# Edits to a minibinder against a bacterial HicB-like antitoxin

A tryptophan on a helix, flanked by a tyrosine and aliphatic side chains, marked the binding site on the target, a bacterial protein containing a HicB-like antitoxin domain. Beside this hydrophobic patch ran a β-strand whose backbone was available for pairing with a 91-residue minibinder.

Target sequence: MADYKYQMIITWSDEDQAFLVDVPDLPGCKADGKTVVDAVKNANIVIDEWIEYAKEDGIAIPKPTKKLYV

Starting binder sequence: SNNYPLKAELKEIEVGPMTVRLRVFVDDDGDVVGFLFIHNKETGKPGAVQVSRPNKEALLSALSEIVREYTPDPEIAKKVIEEIKKAIEAQ

In the starting design, binder Ala48 and Gln50, on the fifth strand, formed backbone hydrogen bonds with the target around Gly28 and Lys30. Binder Phe35, Phe37, His39 and Pro46 lay against the helical face carrying target Ile45, Val46, Trp50 and Tyr53. Salt bridges reached target Asp16, Asp32, Lys34 and Glu49.

All structures and binding effects described here came from computation, not measurement. Each variant was made by editing the binder in the best design so far and was compared with that design.

## 1. Pro46→Leu

Pro46→Leu was predicted to leave the binder holding the target more tightly. On the fifth strand, proline had touched target Trp50, Tyr53 and Ile59, whereas leucine kept only the aromatic partners. Leucine may have fitted those rings better, or suited the strand better than the constrained proline. The edit was carried forward.

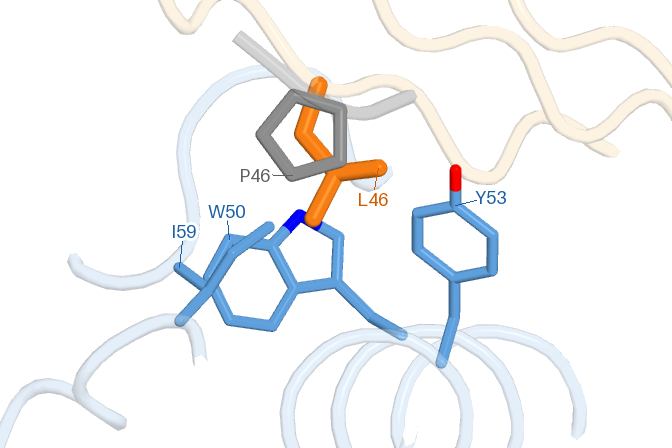
Pro46→Leu beside target Trp50, Tyr53 and Ile59, with the old side chain gray, the new one orange and target residues blue. Each close-up shows one of several predicted models, with close polar atoms joined by dashes; the text goes by what most predictions agree on, which may be fewer bonds.

## 2. Glu12→Lys/Arg21→Glu

The next variant, Glu12→Lys/Arg21→Glu, did not appreciably change predicted binding. Binder loop position 12 went from grazing target Tyr53 to grazing Glu56. On the third strand, Glu21 hydrogen-bonded to target Tyr53, which arginine had only brushed, but binder His39 and Leu46 lost that ring and met other residues. Gains and losses may have cancelled, and neither edit was kept.

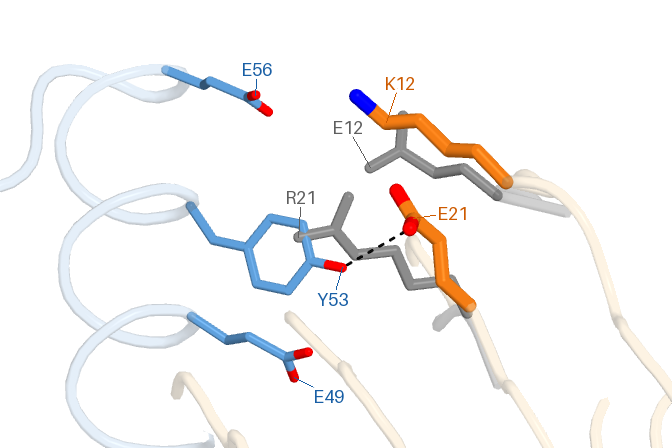
Glu12→Lys/Arg21→Glu with target Glu49, Tyr53 and Glu56.

## 3. Thr19→Lys

With Thr19→Lys, computed binding came out about equal to that of the best design so far. Lysine preserved this third-strand position's contact with target Tyr53 and added a hydrogen bond to it. Such a bond from a flexible side chain may gain little over bonding to water. Threonine stayed.

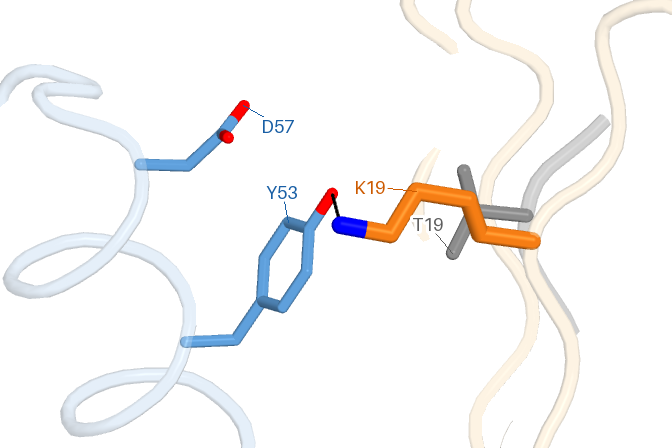
Thr19→Lys with target Tyr53 and Asp57.

## 4. Glu12→Met/Gly47→Ser

Glu12→Met/Gly47→Ser left the binder with a weaker predicted hold on the target. Binder Met12 made no lasting contact, while Ser47, on the fifth strand, hydrogen-bonded to the backbone of target Gly28, which glycine had only skimmed. Binder His39 and Leu46 lost target Tyr53, but that had also happened without penalty in variant 2, so the contacts did not explain the decline. Both edits were dropped.

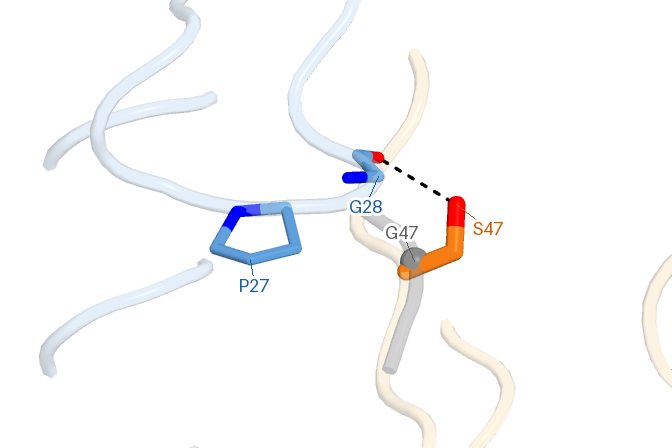
Gly47→Ser with target Pro27 and Gly28.

## 5. Pro5→Tyr/Ser52→Thr

Next came Pro5→Tyr/Ser52→Thr, which helped predicted binding. Binder position 5, on the first strand, had no stable target contact before or after, and Thr52 repeated serine's hydrogen bonds to target Asp32. New hydrogen bonds appeared elsewhere, from the backbone of binder Asn2 to target Lys41 and from binder Tyr4 to target Asn42. Removing proline may have repositioned the N-terminus, and β-branched threonine may have steadied the fifth strand, but neither edit was tested alone. Both were carried forward.

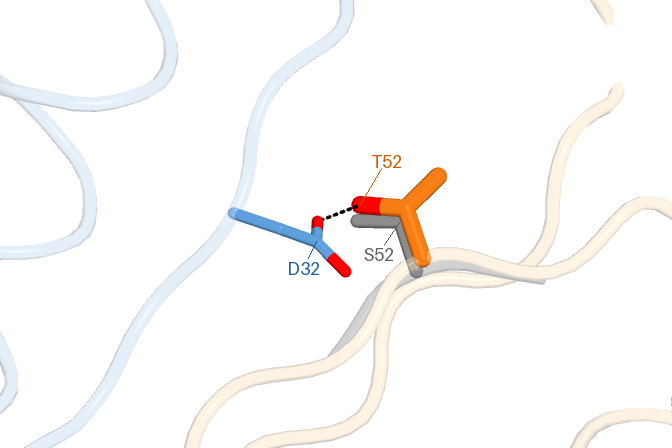
Ser52→Thr with target Asp32.

## 6. Val49→Ala/Gln50→Asn

With Val49→Ala/Gln50→Asn, modelled binding came out weaker than for the best design so far. On the fifth strand, Ala49 rested against target Lys30, where valine had made only glancing contacts. Binder Asn50 kept glutamine's bonds to target Lys30 and Asp32 but lost the hydrogen bond to Asn42, plausibly because it is a methylene shorter. Alanine's lower strand preference could also have contributed. The pair was discarded.

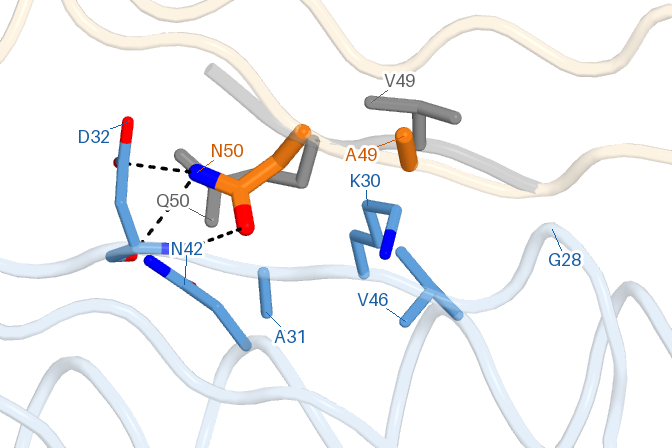
Val49→Ala/Gln50→Asn with target Lys30, Ala31, Asp32 and Asn42.

## 7. His39→Phe

His39→Phe was predicted to leave binding about as tight as before. On the fourth strand, histidine had touched and hydrogen-bonded to target Tyr53. Phenylalanine, whose ring cannot form that bond, lay against target Asp57 and Ile59 instead, while binder Arg21 engaged target Tyr53 and Glu56. The exchange appeared to be even, and histidine was retained.

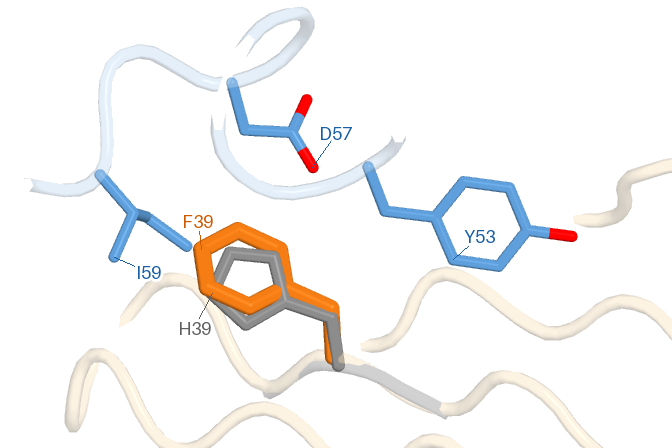
His39→Phe with target Tyr53, Asp57 and Ile59.

## 8. Phe37→Trp

The edit Phe37→Trp made no clear difference to computed binding. The larger ring extended this fourth-strand position's reach from target Tyr53 to Trp50 and Ala54 as well. However, binder His39 and Leu46 lost target Tyr53, suggesting that the added bulk gained surface at its neighbours' expense. It was not adopted.

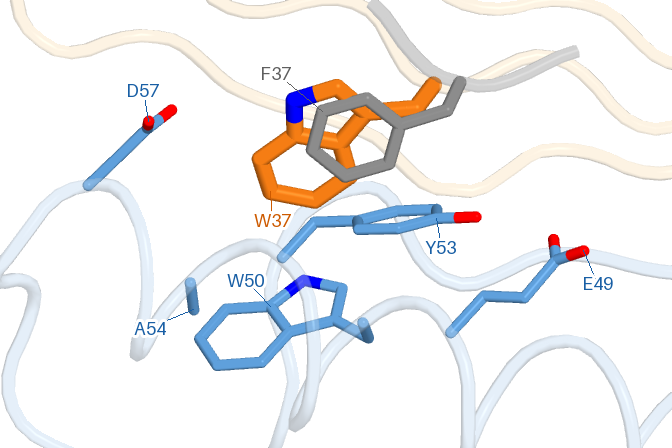
Phe37→Trp with target Trp50, Tyr53 and Ala54.

## 9. Phe37→Leu

With Phe37→Leu, predicted binding came out stronger than for the best design so far. Leucine still met target Tyr53 and, unlike tryptophan, left its neighbours' contacts with that ring intact. Binder His39 also reached target Ile59, and binder Arg21 gained contact with target Tyr53 and a salt bridge to Glu56. Those arginine contacts had appeared in unimproved variants too, so a better fit of the smaller side chain seemed the likelier reason. The edit was carried forward.

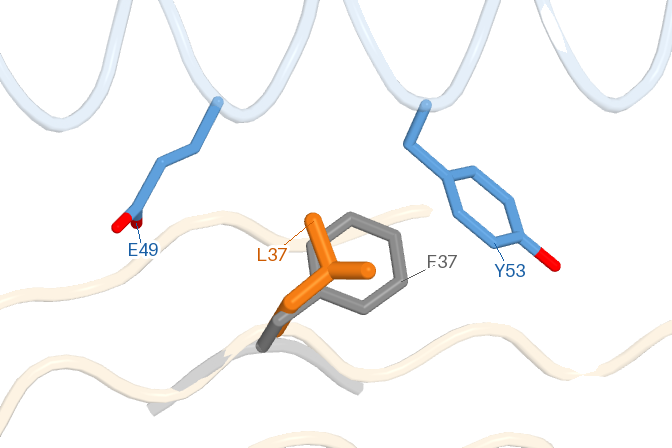
Phe37→Leu with target Glu49 and Tyr53.

## 10. Gln50→Glu

Gln50→Glu was expected to leave the binder bound just about as tightly. Glutamate has glutamine's length, and it kept the hydrogen bonds to target Asn42 and to the backbone of Lys30 and Asp32. It lost the bond to the target Asp32 side chain and placed a like charge nearby, perhaps offset by new contacts from binder Asn2 and Tyr4. Glutamine stayed.

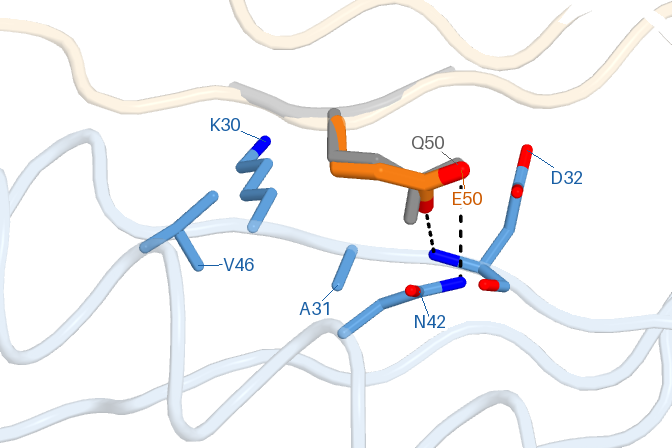
Gln50→Glu with target Lys30, Asp32 and Asn42.

## 11. Val49→Ser/Tyr70→Thr

The pair Val49→Ser/Tyr70→Thr hurt predicted binding. Serine, like valine, only skimmed target Gly28, Lys30 and Val46, and position 70 on the binder's helix lost a marginal contact with target Gly28. These small changes did not account for the result, although losing two larger side chains may have loosened the binder's own packing. Neither edit was kept.

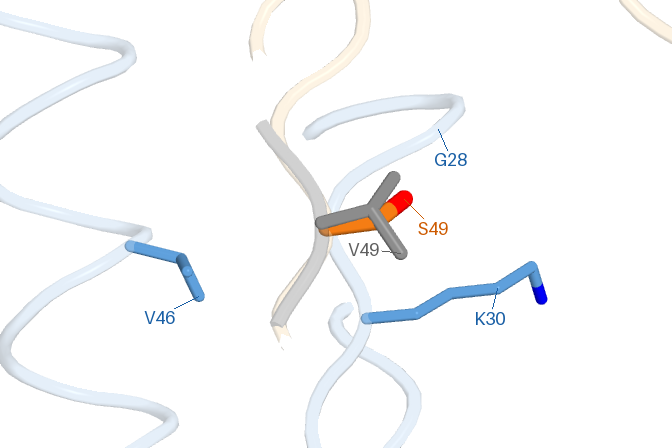
Val49→Ser with target Gly28, Lys30 and Val46.

## 12. Ser1→Glu/Gln50→Tyr

With Ser1→Glu/Gln50→Tyr, computed binding came out far weaker than for the best design so far. Binder Tyr50 paired with the target backbone at Lys30 and Asp32 and reached Val46, but glutamine's side-chain hydrogen bonds to target Asp32 and Asn42 were gone. The binder's N-terminus also loosened: position 1 no longer brushed target Asp38 and Lys41, and binder Asn2 and Tyr4 lost contacts. Either edit could have contributed, and both were dropped.

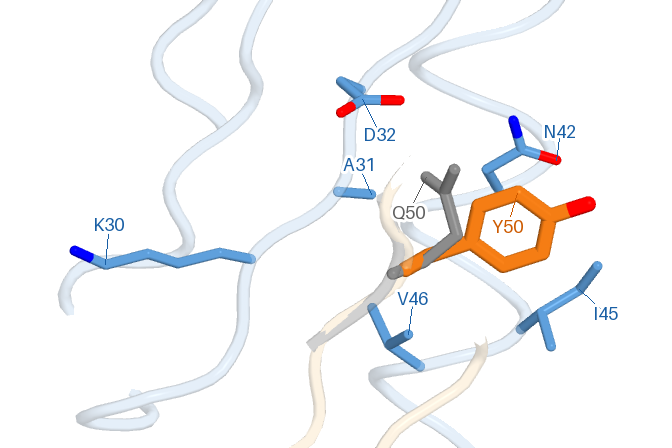
Gln50→Tyr with target Asp32, Asn42 and Val46.

## 13. Gln50→Leu/Tyr70→Arg

Gln50→Leu/Tyr70→Arg was predicted to leave the binder less tightly bound. Binder Arg70 grazed target Gly28, as tyrosine had. Leucine added nonpolar contact with target Ile45 and Val46 but gave up glutamine's side-chain hydrogen bonds, and binder Phe35 and Ala48 lost their respective contacts with those same residues. This may have been a poor trade, though the edits were not separated. The variant was set aside.

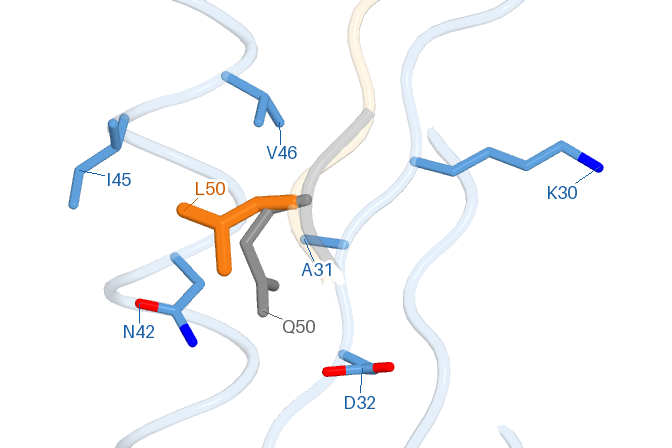
Gln50→Leu with target Asp32, Asn42, Ile45 and Val46.

## 14. Tyr4→Phe

Next, Tyr4→Phe left modelled binding essentially unchanged. Without its hydroxyl, this first-strand residue lost its hydrogen bond to target Asn42 and made only faint contact there. That bond, which had appeared in variant 5, therefore seemed dispensable. Tyrosine was retained.

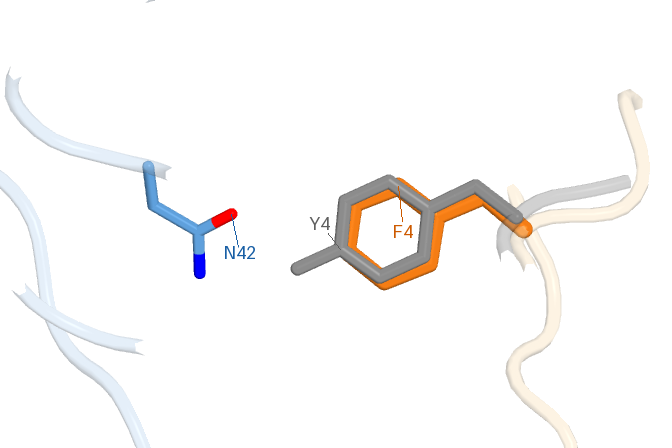
Tyr4→Phe with target Asn42.

## 15. Tyr4→Gln/Ala48→Arg

With Tyr4→Gln/Ala48→Arg, predicted binding came out much weaker than for the best design so far. Binder Gln4 lost target Asn42, and binder Asn2 and His39 lost their links to target Lys41 and Ile59, respectively. Arginine kept alanine's backbone pairing and its contacts with target Val46 and Trp50, and added a salt bridge to Glu49. Fitting a long, charged side chain against that hydrophobic patch may have cost more than the bridge returned, but its effect was not isolated. Both edits were discarded.

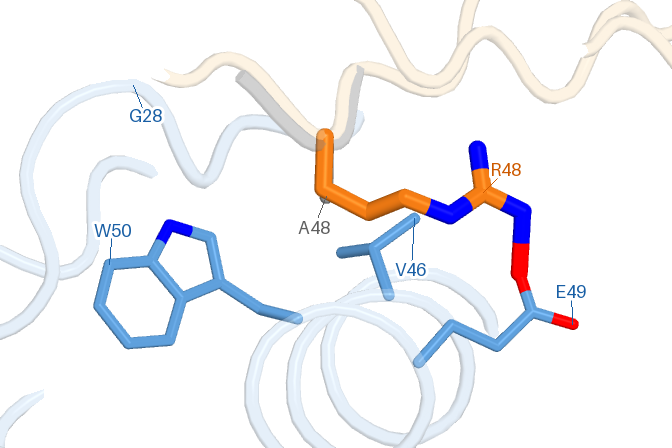
Ala48→Arg with target Val46, Glu49 and Trp50.

## 16. Arg23→Asn

Arg23→Asn was predicted to leave the binder's hold about the same. The shorter, neutral side chain on the third strand lost the salt bridge to target Glu49 and found no other steady partner. The bridge apparently contributed little, as is common for ion pairs open to water. Arginine stayed.

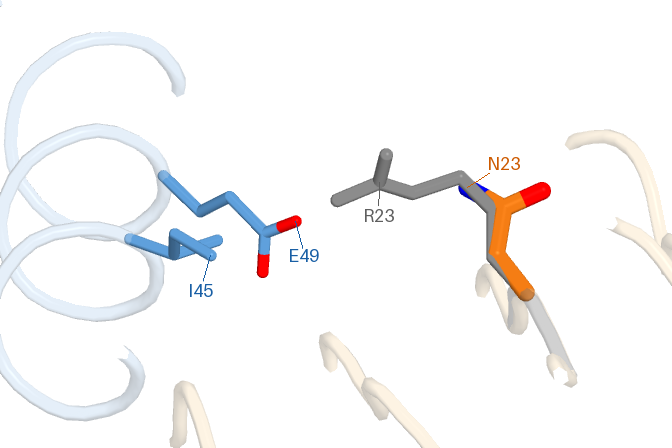
Arg23→Asn with target Ile45 and Glu49.

## 17. Gln50→Phe

The single edit Gln50→Phe hurt computed binding. Phenylalanine maintained backbone pairing and reached target Ile45 and Val46, but its side chain could not hydrogen-bond to target Asp32 or Asn42. With no accompanying edit, this variant suggested that nonpolar surface here could not replace glutamine's polar contacts. It was not adopted.

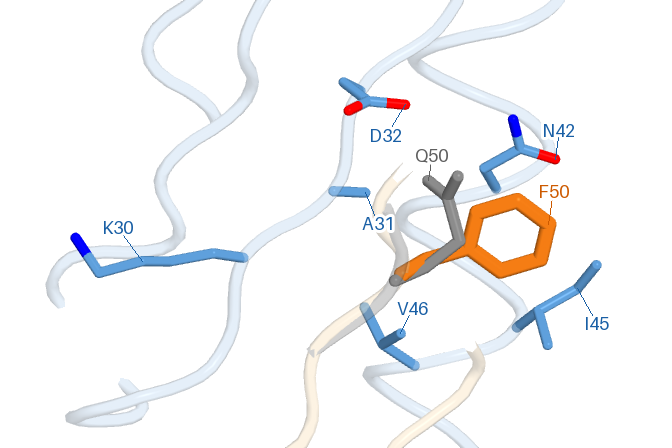
Gln50→Phe with target Asp32, Asn42, Ile45 and Val46.

## 18. His39→Phe

With His39→Phe, now alongside binder Leu37, predicted binding came out about equal to that of the best design so far. This time phenylalanine touched both target Tyr53 and Ile59, as histidine did, losing only the hydrogen bond to the tyrosine. A ring seemed sufficient here without that bond. Histidine was retained.

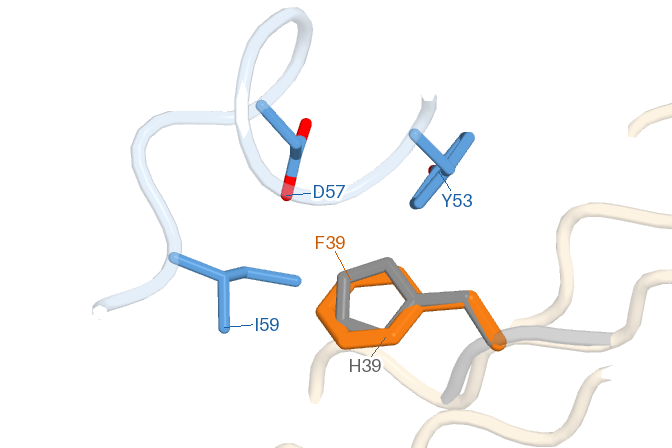
His39→Phe with target Tyr53, Asp57 and Ile59.

## The best design and the target's preferences

The best design overall was variant 9, carrying Pro5→Tyr/Phe37→Leu/Pro46→Leu/Ser52→Thr. Its predicted binding was far better than that of the starting design, and its interface was modelled with confidence.

Final binder sequence: SNNYYLKAELKEIEVGPMTVRLRVFVDDDGDVVGFLLIHNKETGKLGAVQVTRPNKEALLSALSEIVREYTPDPEIAKKVIEEIKKAIEAQ

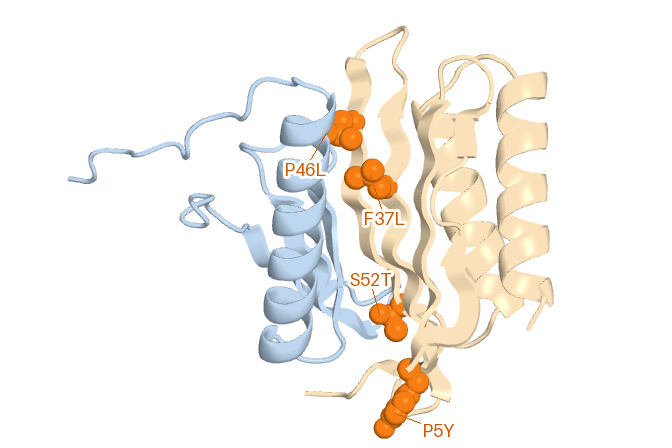
The whole final complex, with the target pale blue, the binder pale orange and side chains that differ from the start as orange spheres.

The predictions favored a binder strand paired with the target backbone through Ala48 and Gln50, with binder Thr52 and Arg53 engaging target Asp32. Binder position 50 did best with a polar side chain able to hydrogen-bond to target Asn42, either glutamine or glutamate. Every variant with a shorter, aliphatic or aromatic residue there fared worse, although only phenylalanine among those was tested alone.

Against target Trp50 and Tyr53, the predictions favored leucine at binder positions 37 and 46 and accepted histidine or phenylalanine at 39, while binder Phe35, never edited, covered target Ile45 and Val46. Peripheral hydrogen bonds and salt bridges from binder positions 4, 19 and 23 mattered little. On the less certain evidence of paired edits, the predictions also favored binder Tyr5 with Thr52, keeping Gly47, Val49 and Tyr70, and avoiding a large, charged residue in place of Ala48.